Client: The target is a DUF5872 domain-containing protein from a viral metagenome.

Target sequence: MSKTYKSRGRGRGIATRGWKNEKPGFHQKSVMLRKCGKKCFLGPGKSFPICKKNTCKVSSKGVYSAYIRARQYRTKGRKYRNISKKANNLLIRMGEKR

Starting binder: MISPEEFDRRVDEFAERLLRNPDRETALRGLRIFAENAERFARAASDPETREAFEDIADILRRYERILRRDGLTPRELDRLLGYLWAIDVPDLQ

Computed backbone of the complex, before any changes:
């Protein structure tokens, strides 16, 4: 197991601190959907944004925020469980969690 | 009624306050106030997607209120609450 996986912990709330400064606003989401495509949104339409505003770059804070939010709704339907799974897998791929 | 943008700013300020000085009664009061605001936004929303988004925010905030009343503001619950408060995505009210 890599040192990165052991030292990170899992799904910690503090990992989302600062996402408010990176997250796209209402109109920015529309621009980003057109310019960057669906890679910046883990949910349908413009829901669950994960890219830093004004870029097409995925932010680990954004992915953590999507993970935390989707898990709040995992009992409401399969789509939220799928979103949380996508976010979790992406965090693992990015070396952010185990 | 405050705007959704001001609501978003106040939620962030609340999260930062709790991080610096965790306090159960402060947390419970804030959760109630923000849940009530989200419920009001849901009633004012003109489209179903926006209404559902605010209903969801309110439901989660009410759930945290119940958890904190039951279990107190433990380090685990503080971490979970802060994570959610920073993760909230406030829709624009249409």

Consultant: Every structure and outcome here comes from computation, with no affinity ever measured.

Client: How does the first candidate, I60E/W86G, fare?

Consultant: It scores far below the starting design, which remains the parent. Binder I60, in helix 3, rests against target Q72 and Y73, while W86, in helix 4, covers target G13, I14, T16 and R17. The candidate has no reliably predicted placement. Losing a large ring and putting a charge at a packed position could each be costly, but their effects cannot be separated.

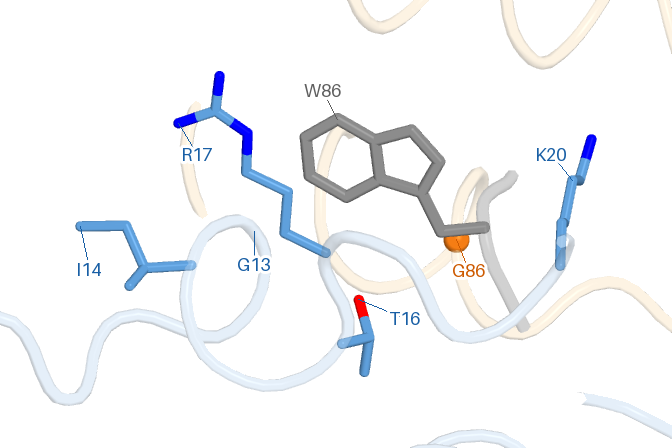
W86G near target G13, I14, T16, R17 and K20, with the old side chain gray, the new one orange and target residues blue. Only one of the repeated predictions is pictured each time, with dashes for its possible hydrogen bonds; only those that persist from model to model count as bonds in the text.

Client: What about E16L, in the binder's helix 1?

Consultant: Expect a much weaker binder. E16 forms a salt bridge with target R17, which leucine only grazes. Binder P22 and L78 pick up packing against target Y5, but that apparently cannot replace the charge pair.

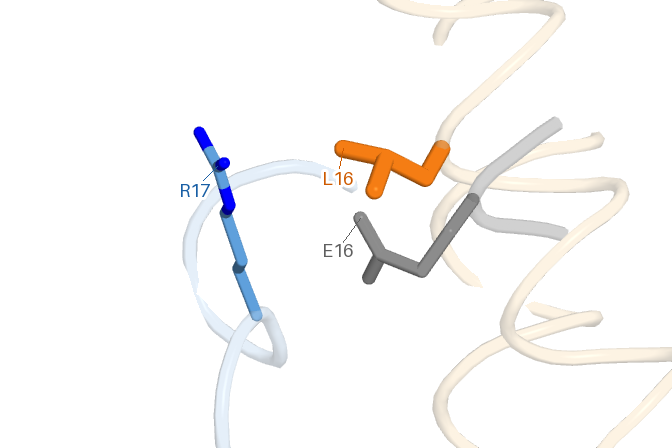
E16L beside target R17.

Client: And D56N, in helix 3?

Consultant: This is expected to be a stronger binder, and it becomes the parent. D56 packs against target Y73 and pairs with K76. Asparagine gives up that salt bridge, but lies against both residues and hydrogen-bonds to target Y80. Nearby, binder E52 gains a salt bridge to K79 and a hydrogen bond to Y80, and binder D59 meets K76. The neutral amide seems to let this whole stretch of helix fit better.

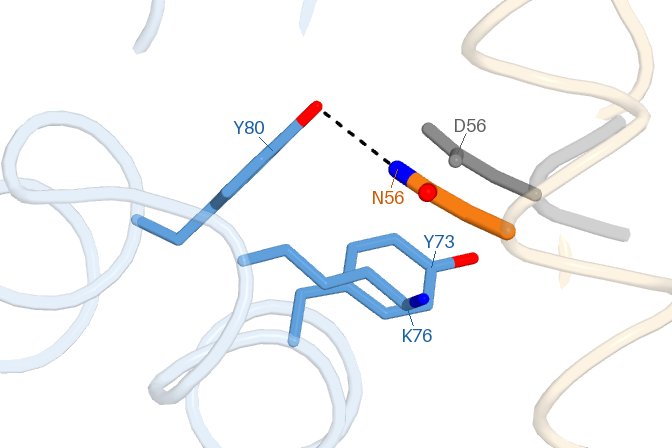
D56N with target Y73, K76 and Y80.

Client: What happens with R20L/N56V?

Consultant: The candidate falls far below the parent. Binder position 20, in helix 1, has no lasting hold on the target with either residue. V56 still meets target Y73, but loses K76 and, lacking a polar group, the hydrogen bond to Y80. Binder E52 also lets go of Y80, and binder Y84 of Y73. That points toward position 56, though R20L may contribute.

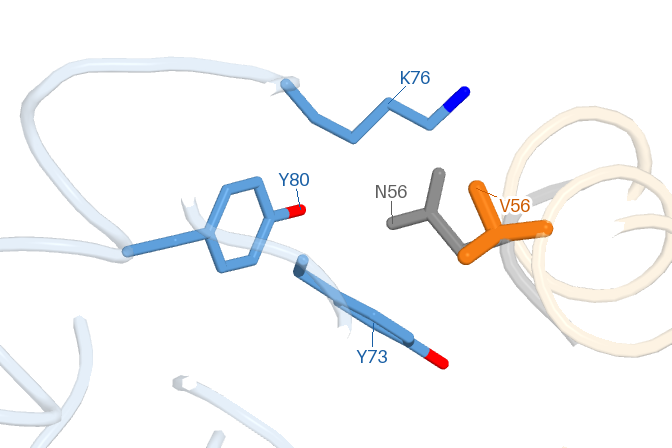
N56V among target Y73, K76 and Y80.

Client: How does A87D/Q94R compare?

Consultant: A far weaker binder is predicted. A87, in helix 4, sits against target S65 and hydrogen-bonds to R69 through its backbone. Aspartate makes a salt bridge with R69, hydrogen-bonds to T16 and S65, and touches W19. Yet helix 1 loses its contacts from D8 to target K23, D12 to K20 and E16 to R17. At the binder's tail, R94 drops glutamine's faint contact with target F26. Perhaps the local gains at 87 pull helix 1 out of place, but neither mutation is isolated.

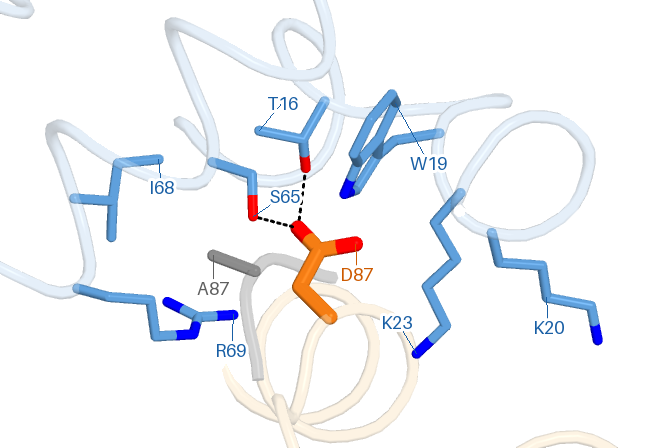
A87D surrounded by target T16, W19, K20, K23, S65, I68 and R69.

Client: What does D89Q do, in the loop after helix 4?

Consultant: It puts the design well below the parent, by a large margin. D89 pairs with target K29 and R69 and rests on P49, whereas glutamine only leans on R69. Binder E52 and D59 also lose their contacts around target K76, K79 and Y80. A negative charge here probably anchors the loop and helps seat the rest of the binder.

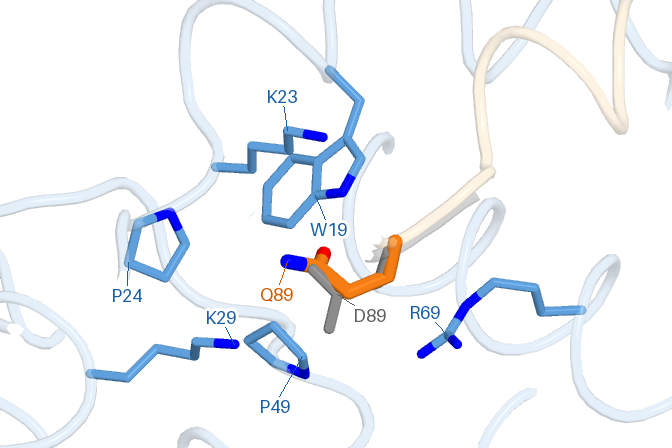
D89Q with target W19, K23, P24, K29, P49 and R69.

Client: And D79E/I88D?

Consultant: That scores about level with the parent, which stays. Binder D79, in helix 4, hydrogen-bonds to the backbone of target G13, while glutamate finds no regular partner. In the loop, I88 makes a backbone hydrogen bond to target K23, whereas D88 only brushes S47 and F48. The binder also docks differently, so the tie says little about either mutation in the original arrangement.

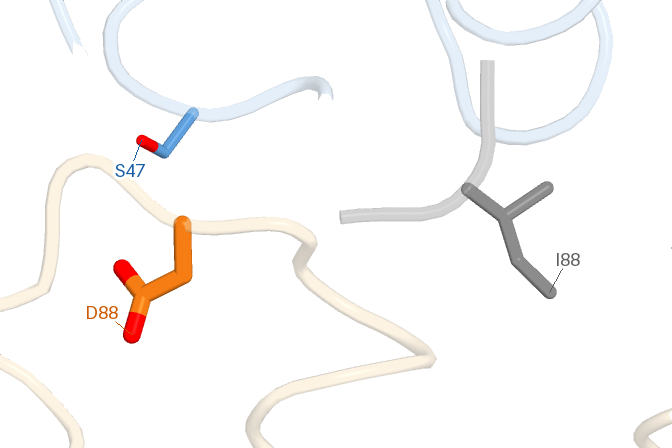
I88D near target S47, with the old binder overlaid on the new pose.

Client: What about R40E, in helix 2?

Consultant: Predicted binding is essentially unchanged, and the mutation is not kept. Neither residue consistently reaches the target. The target is rich in lysine and arginine, but this charge reversal away from the interface brings no evident benefit.

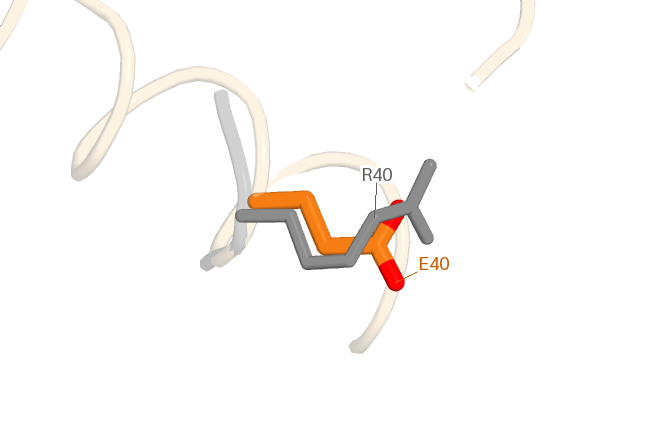
R40E, with no target residue close enough to be drawn.

Client: Where does E52R/I88F land?

Consultant: Below the parent. Binder E52, in helix 3, engages target K79 and Y80. Arginine holds neither, and the contacts from binder N56 to Y80 and Y84 to Y73 disappear too. F88 keeps the backbone hydrogen bond to target K23. A positive charge facing K79 is the likelier culprit, although the phenylalanine cannot be cleared.

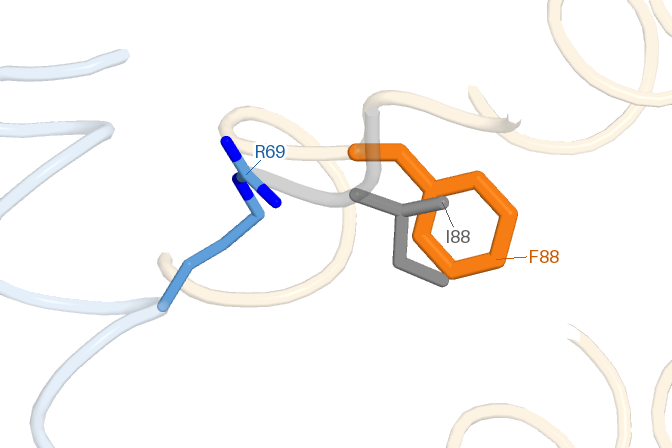
I88F near target R69.

Client: And E52Q/W86S?

Consultant: It is expected to bind much more weakly. Binder Q52 loses the K79 salt bridge and merely skims target K76 and Y80. S86 hydrogen-bonds to target T16 and touches K20, but cannot cover G13, I14 and R17 as tryptophan does. Binder Y64 and Y84 lose packing on Q72 and Y73, respectively. New contacts from binder P4 and V90 to target F26, and from D89 to the F48 backbone, seem not to compensate. Either mutation could account for the drop.

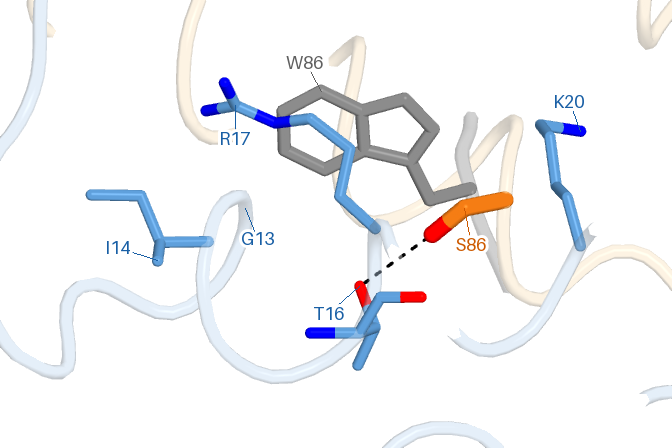
W86S against target G13, I14, T16, R17 and K20.

Client: How about L19F/I60V?

Consultant: This pair scores above the parent and takes its place, with D56N retained. In helix 1, F19 lies against target I14 and R17, as leucine does. In helix 3, the smaller V60 keeps isoleucine's partners, target Q72 and Y73. Binder A87 trades its backbone hydrogen bond to R69 for packing, and D89 loses its salt bridge to R69. The contacts do not clearly explain the gain. A snugger nonpolar fit is plausible, but neither mutation can take the credit alone.

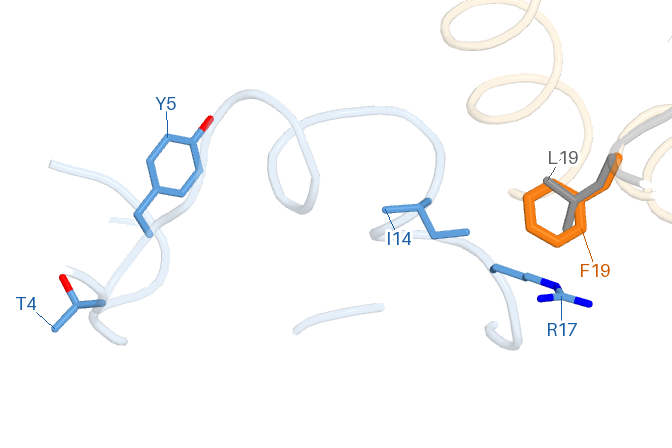
L19F with target T4, Y5, I14 and R17.

Client: What comes of E5D/D79T?

Consultant: It scores much like the new parent, so neither mutation is adopted. Binder position 5, in helix 1, hardly reaches target F26 with either acid. T79 exchanges the hydrogen bond to the target's G13 backbone for packing on I14, while binder F19 loses its contact with I14. These changes may roughly cancel.

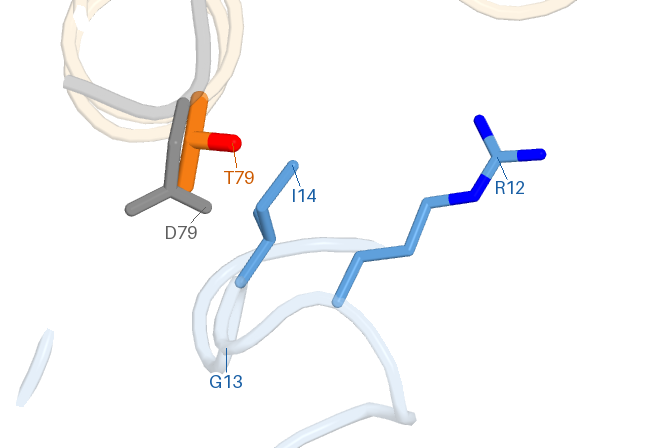
D79T beside target R12, G13 and I14.

Client: And I88D by itself?

Consultant: It is expected to be a weaker binder than the parent. The backbone hydrogen bond to target K23 goes, and the binder settles in a different pose, where D88 pairs with K29 and rests on S47 and P49. Aspartate here accompanies a changed pose both with and without D79E, which suggests that it redirects the loop. Its new salt bridge brings no net gain.

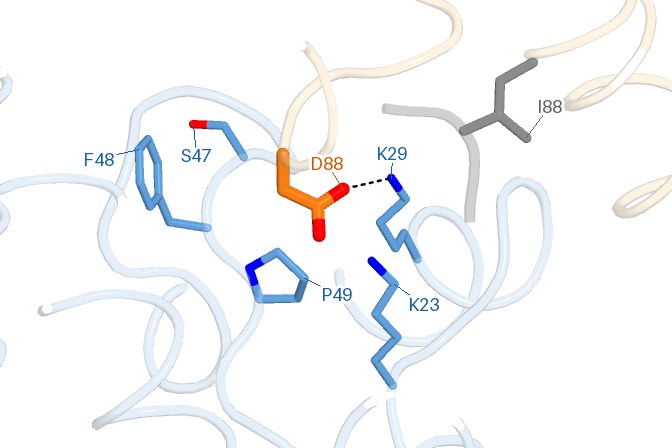
I88D with target K23, K29, S47, F48 and P49, the old binder overlaid on the new pose.

Client: What does Y84F do, in helix 4?

Consultant: The prediction hardly moves, and the parent keeps tyrosine. Phenylalanine preserves the packing against target R69, Q72 and Y73, losing only the hydrogen bond to Y73. The ring therefore seems to matter more than the hydroxyl.

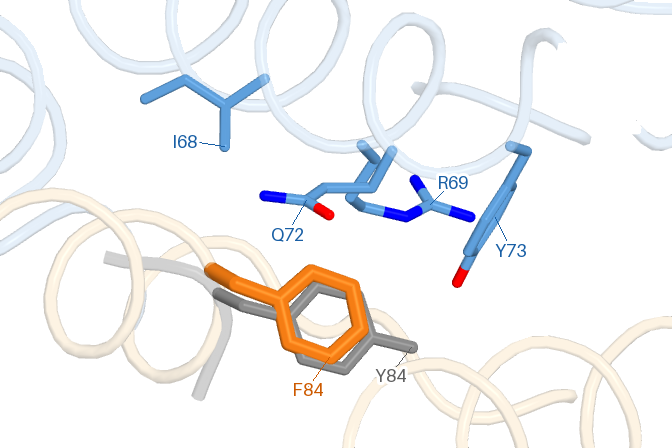
Y84F among target I68, R69, Q72 and Y73.

Client: And E5D alone?

Consultant: It scores on a par with the parent and is left out. The shorter acid loses its marginal touch on target F26, and binder D89 gains packing on R69. Position 5 appears peripheral.

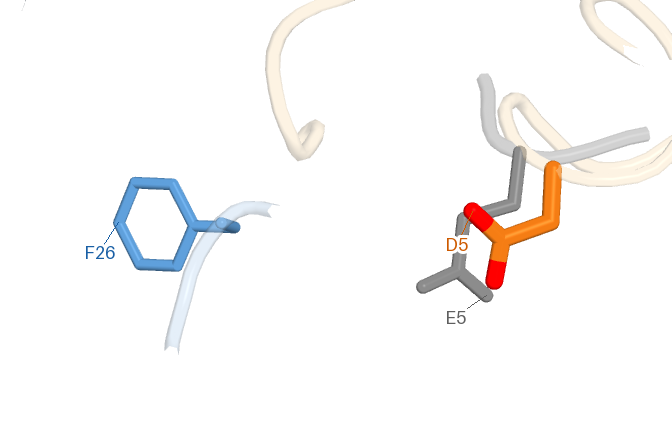
E5D near target F26.

Client: What about D12E, in helix 1?

Consultant: No real change in binding is expected, so the parent stands. D12 both packs and forms a salt bridge with target K20. The longer glutamate keeps only the packing, while binder E52 gains packing on target Y80. This particular salt bridge looks dispensable.

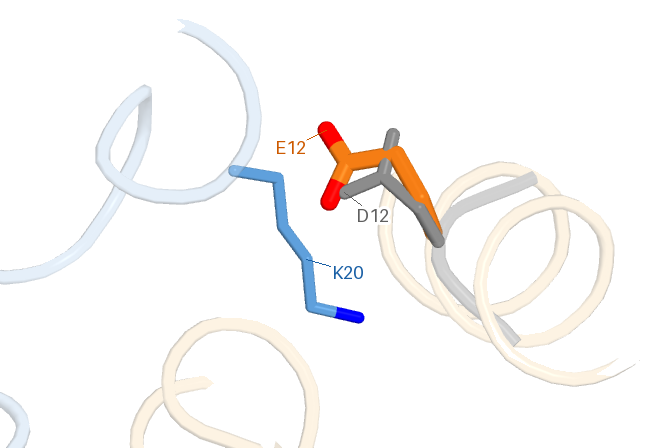
D12E beside target K20.

Client: Which design is best overall?

Consultant: The one carrying L19F/D56N/I60V. It is expected to be a far stronger binder than the starting design, and its interface is predicted with confidence.

Final binder: MISPEEFDRRVDEFAERLFRNPDRETALRGLRIFAENAERFARAASDPETREAFENIADVLRRYERILRRDGLTPRELDRLLGYLWAIDVPDLQ

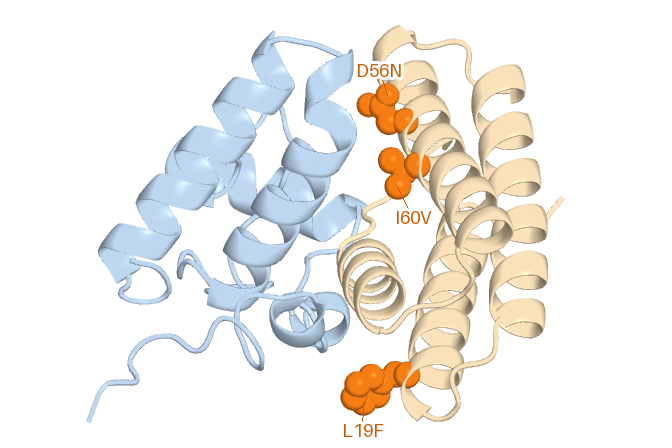
The final complex, with the target pale blue, the binder pale orange and side chains that differ from the start as orange spheres.

Client: So what does this target want from a binder?

Consultant: The predictions favor well-placed acids around a close-packed core. Binder E16 facing target R17 and D89 facing K29 have the clearest support, since removing either charge is very costly. E52 facing K79 probably matters too, and D8 and D59 pair with K23 and K76. At 56, neutral, polar asparagine, which reaches target Y80, is preferred to aspartate.

For packing, they favor F19 together with V60, against target I14 and R17 and against Q72 and Y73, respectively. Binder R63 and Y64 add hydrogen bonds to Q72, and either tyrosine or phenylalanine serves at 84. Bulky W86 over the target's G13 to R17 stretch and small A87 against S65 and R69 look worth keeping, though the evidence comes from paired mutations.

The predictions argue against aspartate at 88 and, less directly, against valine at 56, charge at 60 or 87, loss of the acid at 52 and a small residue at 86. The substitutions at 5, 12 and 40 offer little. An added acid or salt bridge is no guarantee of stronger predicted binding if the rest of the binder shifts to accommodate it.